The target was a thioredoxin from Clostridium sp.

Target sequence: MIKVVNSNEFKSEIEKDIVLVDFFAEWCGPCKILSSVLDELQGEFEDKVNIIKVNVDNSMDIAQQYNISNIPSLVILKKGKEVQRLIGFSPKQVIKENIDKHL

Starting nanobody (numbered sequentially, like the target): QVQLAETGGGLVQPGGARTLSCAASESISRFVLLGWYRQAPGKPRELVAEIWSNGKTNYGDSLKGRFTISRDNAANTVNLQMNNLAPEDTALYYCNAVDYTEAIVKDYWGQGTQVTVSS

Modelled complex:
């Protein structure tokens, strides 16, 4: 079960090596489909990737920090630094390939 | 091209009830997710209710069990029954349908129907 984080939790969670951040809103239908895809990926990545979710309506400070203008958006962080992002819905294989580049 | 049309909005007294209906130009069975959302002026759009193709439903946190989403396959509509309406329920209510096929997601929005709860 992928954790939805607030600003304090976000700071702690991004200290890990590889973090995938899913920016979403509760009104976003495509975001809900993506959430199911990420649940599958979490099982496949186990400890290698820390997957977290940020609700842009509840954590506007984080969304502004990353210049999130479209949802869903996925941001890949390595040691706290953004190394890639995927804007809009991405299928499982695309997400996996883009994460694998940074492992 | 999928079209969604909301009906049932209007002016309602506090404590009243209302059913919103969303008619789709294609079979509603094609969509993995159907839902009702609302937006009041100056507020972000929020989930009211959603129903998945497997029948699972979810509701917005603030609704306190007053709202029920349902499918009517015979009428090809997704409906929202709203009970015990209050001024905070005043909003433009939108229908949304999500199609997910072969790793492609598309969603469709209706034009919305206004519900206004007066004093």

All structures and changes in binding described here were predicted by computer, and none was measured in the lab.

## Round 1: L33H/A103Q

Mutating the nanobody at L33H/A103Q gave a predicted loss in binding against the starting design, which remained the template. In CDR1, L33 had rested against the target's helical K32, while A103 in CDR3 had met P91 in a target loop. With larger or more polar side chains at these sites, no binding mode could be modelled reliably. Either mutation could have been responsible.

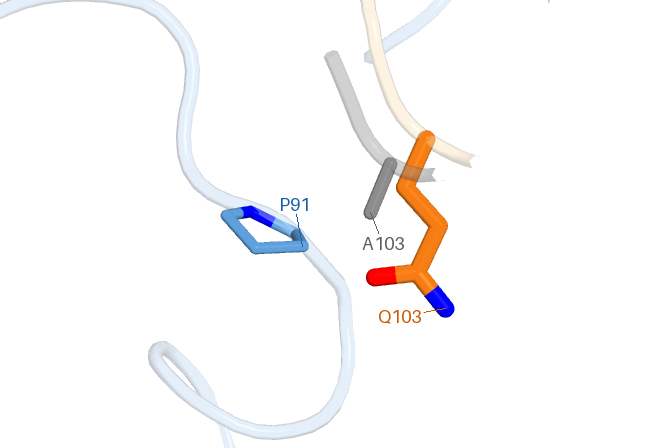
A103Q beside the target's P91, with the old side chain in gray, the new one in orange and target residues in blue. Dashes in these pictures mark polar contacts in a single prediction; only those that persist from model to model count as bonds in the text.

## Round 2: D99E/T101E

D99E/T101E was predicted to be beneficial and became the template. Neither CDR3 position touched the target consistently, before or after, and the nanobody's framework residue P44 lost its contact with the target's D57. The contacts did not explain the gain, though added negative charge or a change in the loop's preferred shape may have contributed.

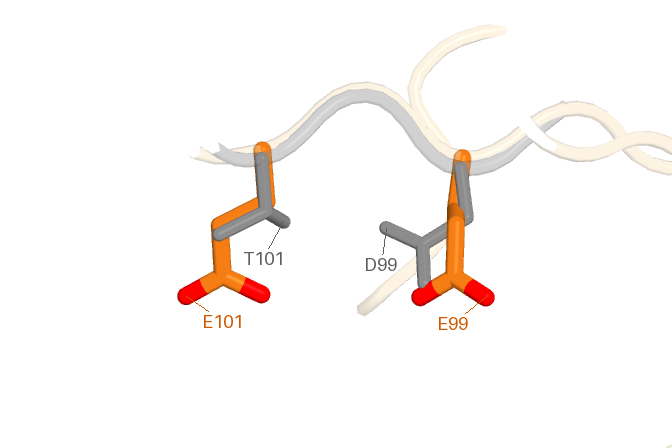
D99E/T101E, with no target residue near enough to be drawn.

## Round 3: Y100V/V105R

Predicted affinity was far lower with Y100V/V105R. In the template, these CDR3 residues shared a hydrophobic patch on the target: Y100 lay against I33 and F89, and V105 against P30, I33 and F89. The variant had no dependable pose. Placing a long, charged arginine on that patch was plausibly costly, but shrinking the tyrosine could also have mattered.

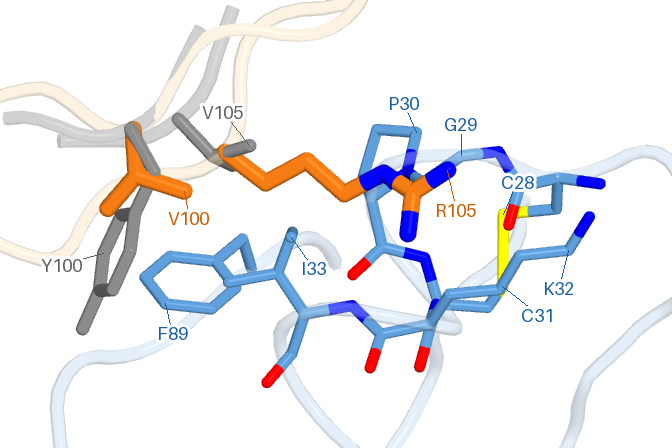
Y100V/V105R laid onto the template's pose, near the target's P30, I33 and F89.

## Round 4: Y100W/D107P

Y100W/D107P also produced a large predicted loss. Y100 had covered the target's I33 and F89, and D107, further along CDR3, had touched P30, but the variant could not be placed with confidence. Tryptophan added bulk, while proline removed a charge and restricted the backbone. Either could have disturbed how the loop sat on the target.

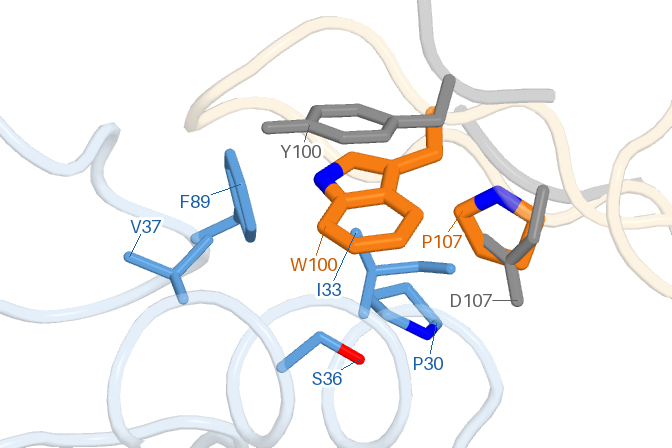
Y100W/D107P superimposed on the template's pose, near the target's P30, I33, V37 and F89.

## Round 5: E50W/D107L

The E50W/D107L variant was a much poorer predicted binder. In CDR2, E50 had leaned on the target's K32 and formed a salt bridge with it, which tryptophan cannot do. Leucine replaced the aspartate next to the target's P30. No convincing complex emerged. Leaving the lysine without its acidic partner was a reasonable suspect, although E50W was never tested alone.

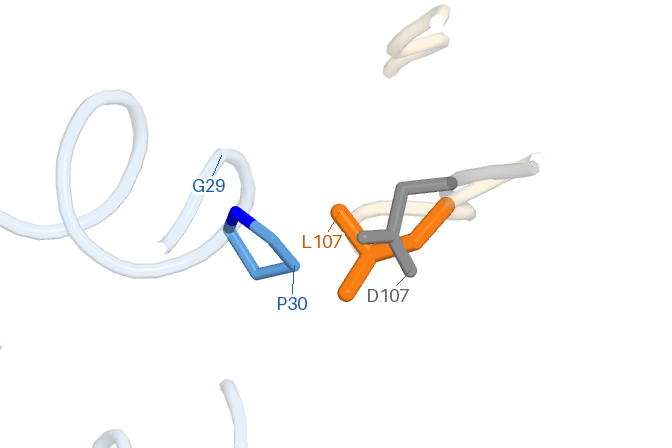
D107L laid onto the template's pose, beside the target's G29 and P30.

## Round 6: Y100R/D107I

Y100R/D107I was predicted to be strongly deleterious. The template's contacts, from Y100 to the target's I33 and F89 and from D107 to P30, gave way to an uncertain pose. Proline, leucine and isoleucine at 107 had now all appeared in large predicted losses. That hinted at a preference for aspartate, but each had come with another mutation.

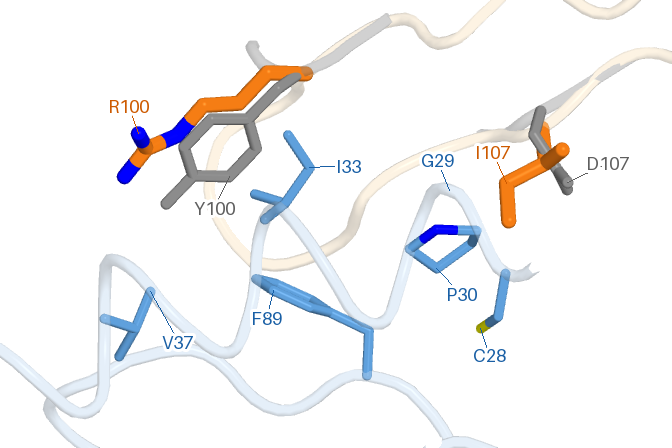
Y100R/D107I placed on the template's pose, near the target's P30, I33, V37 and F89.

## Round 7: A103D

A103D brought a predicted gain and was carried forward. Aspartate sat against the target's P91 just as alanine had, with no new partner. Because proline offers no charge to pair with, the benefit may have come from longer-range electrostatics or from a short polar side chain suiting this part of CDR3.

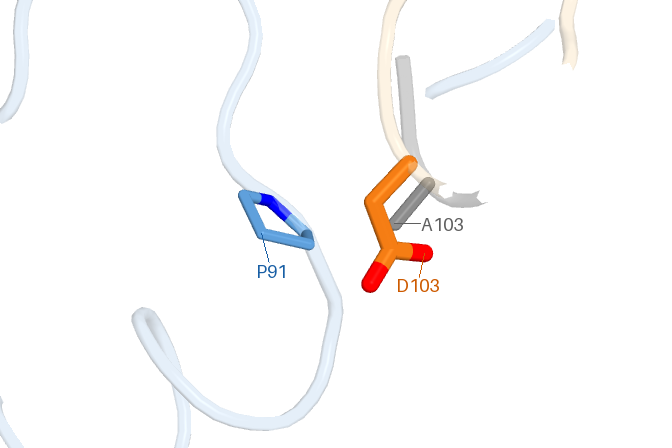
A103D next to the target's P91.

## Round 8: K106N

K106N was predicted to be neutral, so the template kept its lysine. Although this CDR3 position lay between the interface residues V105 and D107, neither lysine nor asparagine made lasting contact with the target. Removing a positive charge here was not enough to improve the prediction.

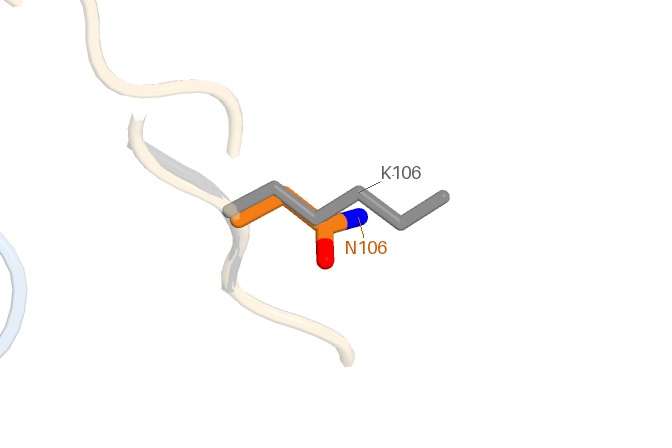
K106N, with no target residue within drawing distance.

## Round 9: D103F

With D103F, predicted affinity was lower. Phenylalanine still touched the target's P91, but picked up no other partner. Aromatic rings often stack well on proline, yet this site appeared to prefer the small acidic residue, perhaps because much of the ring would stay exposed to water.

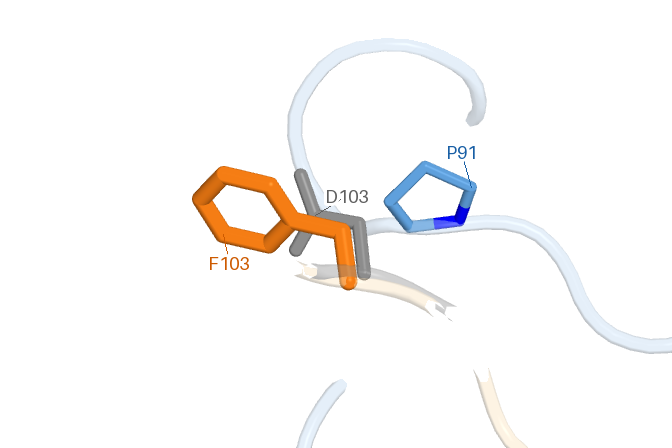
D103F next to the target's P91.

## Round 10: Y100Q

Y100Q left predicted binding essentially unchanged and was not adopted. Tyrosine had packed against the target's I33 and F89, whereas glutamine only grazed them. The aromatic ring therefore seemed dispensable, which suggested that the losses in rounds 3, 4 and 6 arose from the particular replacements or their companion mutations, more than from the absence of tyrosine.

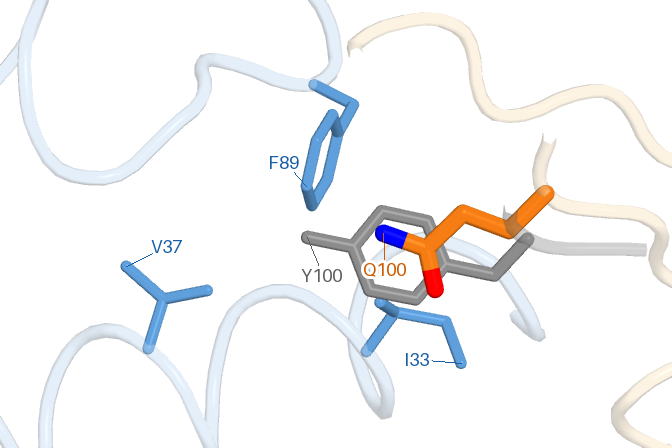
Y100Q near the target's I33, V37 and F89.

## Round 11: V105F

On its own, V105F caused a large predicted loss. Valine had nestled among the target's P30, I33 and F89, and with phenylalanine there was no longer a well-defined binding mode. Both side chains are hydrophobic, so size and shape were the likely problem. A snug site would also fit the result with arginine in round 3.

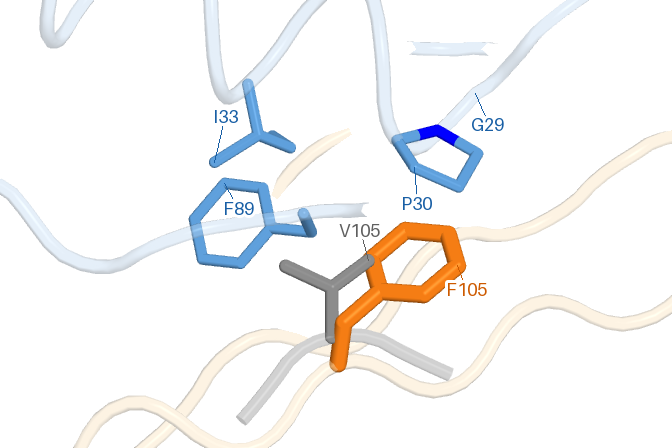
V105F with the target's G29, P30, I33 and F89.

## Round 12: L33Y/Y100W

L33Y/Y100W made a far poorer predicted binder. The nanobody's Y33 lay against the target's K32 as leucine had, and W100 kept I33 and F89 while also reaching V37 along the helix. Meanwhile, the nanobody's framework Y37 lost its hydrogen bond to K32. The larger rings may have shifted the fit, though their effects could not be separated. Covering more of the target did not translate into better predicted binding.

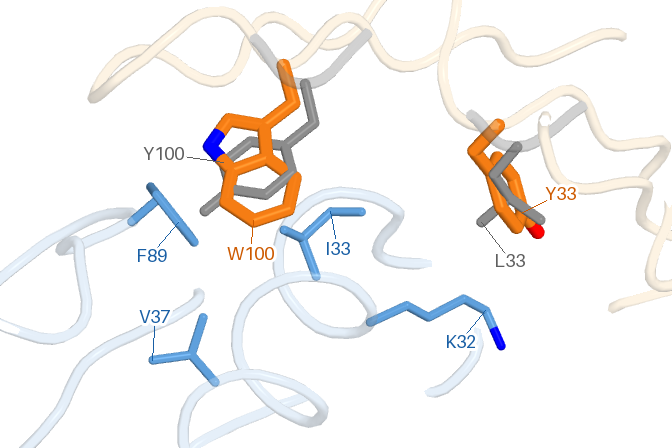
L33Y/Y100W against the target's K32, I33, V37 and F89.

## Round 13: L33K

Predicted affinity fell sharply with L33K. Leucine had offered a nonpolar surface to the target's K32, and the lysine variant had no credible pose. Putting one positive charge beside another probably introduced repulsion. Together with the histidine and tyrosine variants, this suggested that a compact aliphatic residue suited the position, although only lysine was tested in isolation.

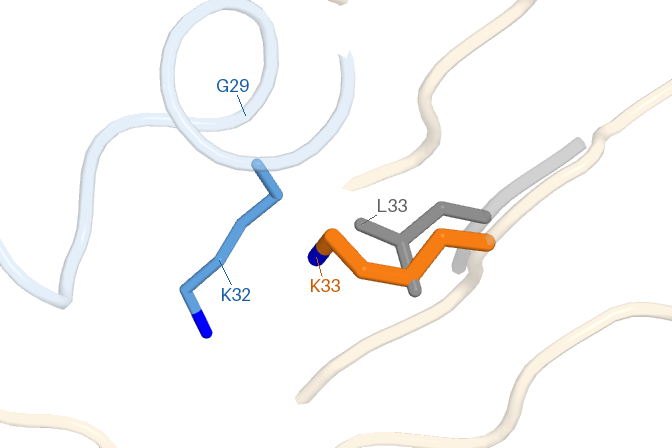
L33K near the target's G29 and K32.

## Round 14: N96G

N96G yielded a predicted gain and joined the template. Neither residue at this position, at the base of CDR3, made steady contact with the target. The nanobody's Y37 lost its hydrogen bond to the target's K32, so that bond was evidently not essential, and its loss alone was unlikely to explain round 12. The contacts gave no reason for the gain, but glycine may have freed space or let the loop settle differently.

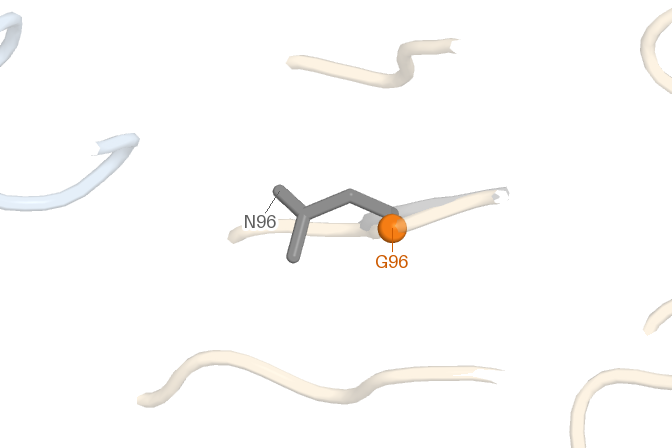
N96G, with no target residue close enough to show.

## Round 15: N54D

N54D made no appreciable difference to predicted binding, and the template stayed as it was. This CDR2 position had no consistent target partner as either asparagine or aspartate. Unlike at position 103, an extra negative charge earned nothing here, suggesting that placement mattered more than net charge.

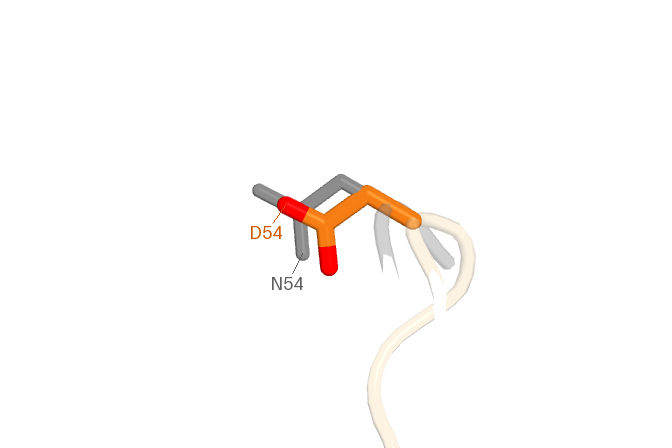
N54D, with no target residue in range to be drawn.

## Round 16: K56R

The prediction for K56R was neutral, and it was set aside. Neither side chain at this CDR2 position engaged the target steadily. The swap preserved the positive charge, and arginine's additional hydrogen-bonding groups apparently found nothing to use on the target.

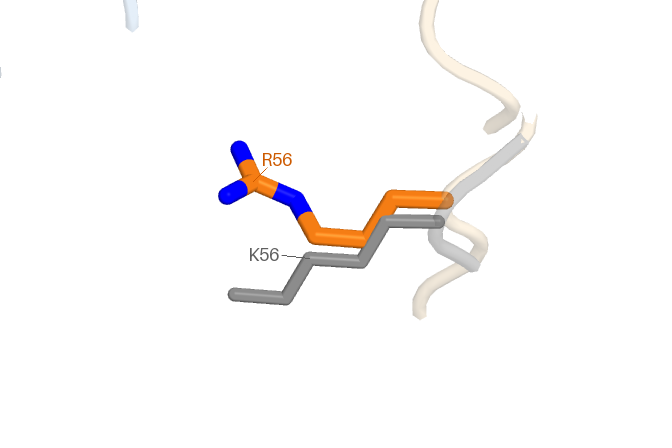
K56R, with no target residue near enough to appear.

## Round 17: N54D/K56R

Combining N54D/K56R gave about the same predicted affinity as the template, which was retained. Both CDR2 positions still lacked stable contacts with the target, and there was no sign that the two neutral mutations helped each other.

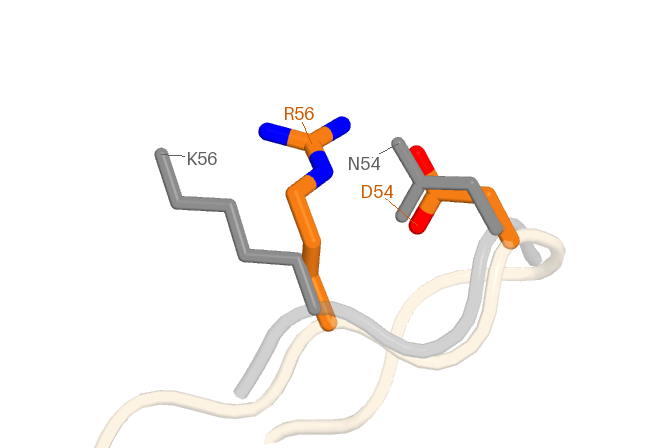
N54D/K56R, with no target residue close enough to be drawn.

## Round 18: K106N

K106N, now on the template containing N96G, was again predicted to be neutral and was not kept. As before, neither side chain held a contact with the target. The glycine at the base of CDR3 had not given this position a visible role.

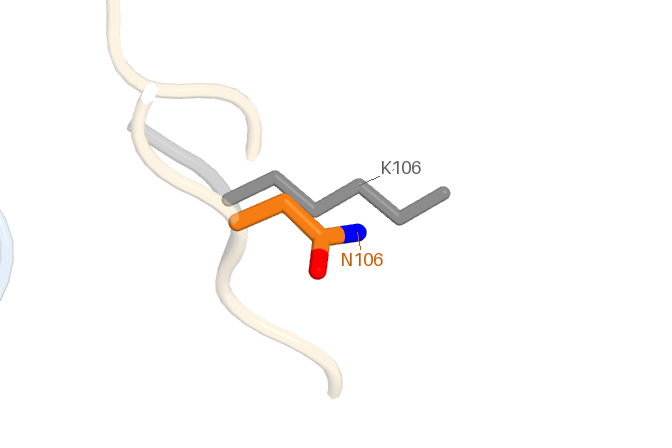
K106N, with no nearby target residue to show.

## Round 19: V105F

Repeating V105F on the same template led to another large predicted loss. Valine's packing against the target's P30, I33 and F89 was once more replaced by an unreliable pose. Whatever freedom N96G had given the loop, it did not appear to make room for a phenyl ring.

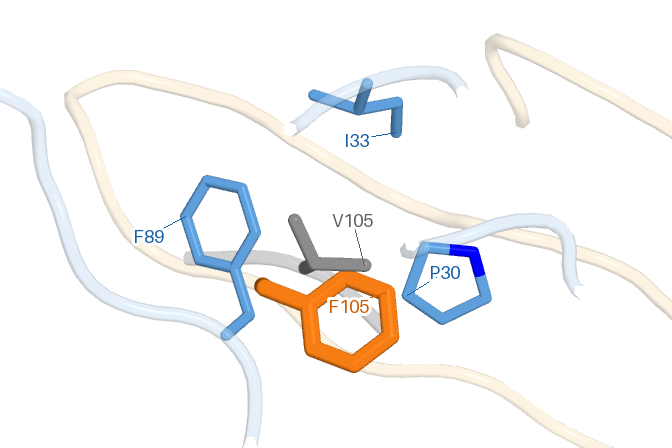
V105F with the target's P30, I33 and F89.

## The resulting design

The best design was the template from round 14, carrying N96G/D99E/T101E/A103D, and it was a far better predicted binder than the starting nanobody.

Final sequence: QVQLAETGGGLVQPGGARTLSCAASESISRFVLLGWYRQAPGKPRELVAEIWSNGKTNYGDSLKGRFTISRDNAANTVNLQMNNLAPEDTALYYCGAVEYEEDIVKDYWGQGTQVTVSS

Its interface was modelled with confidence. All the retained mutations lay in CDR3, and only the one at position 103 touched the target consistently.

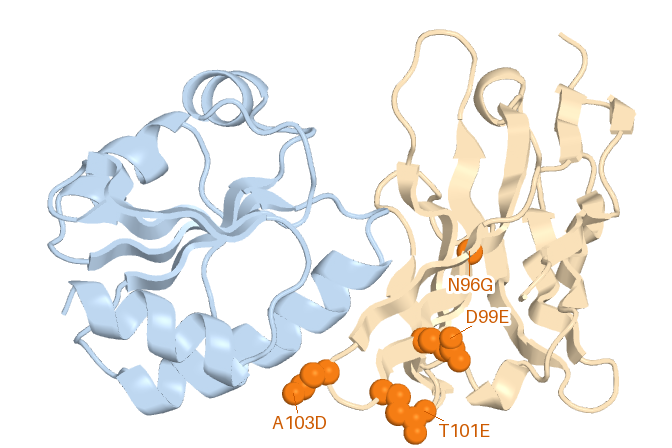
The whole final complex, with the target in pale blue, the nanobody in pale orange and the side chains that differ from the start as orange spheres.

## What this target wants from a binder

The predictions favored a close fit to the target's hydrophobic P30, I33 and F89. The nanobody's V105 met all of these, and the position appeared to need a small nonpolar side chain. Y100 covered I33 and F89 too, but glutamine served about as well. Nearby, V98 touched the target's G29 and D107 touched P30. Aspartate was the best-supported choice at 107, though it was never replaced on its own.

Around the target's K32, the favored arrangement combined nonpolar packing from the nanobody's L33 and W52 with a salt bridge from E50. W52 also reached the target's I33. The framework completed the interface, with Y37 and R45 against the target's W27 and L47 against E26. These framework residues, along with W52 and V98, were never mutated, so their importance rested on modelled contacts alone.

Beside the target's P91, the predictions preferred aspartate at 103 over alanine or phenylalanine. They also favored glycine at 96 and the glutamate pair at 99 and 101, probably for indirect reasons, and were indifferent to the mutations tried at 54, 56 and 106. They argued most clearly against a bulky side chain at 105 and a positive charge at 33, and more tentatively against larger aromatics at 33 and 100 or giving up the acids at 50 and 107.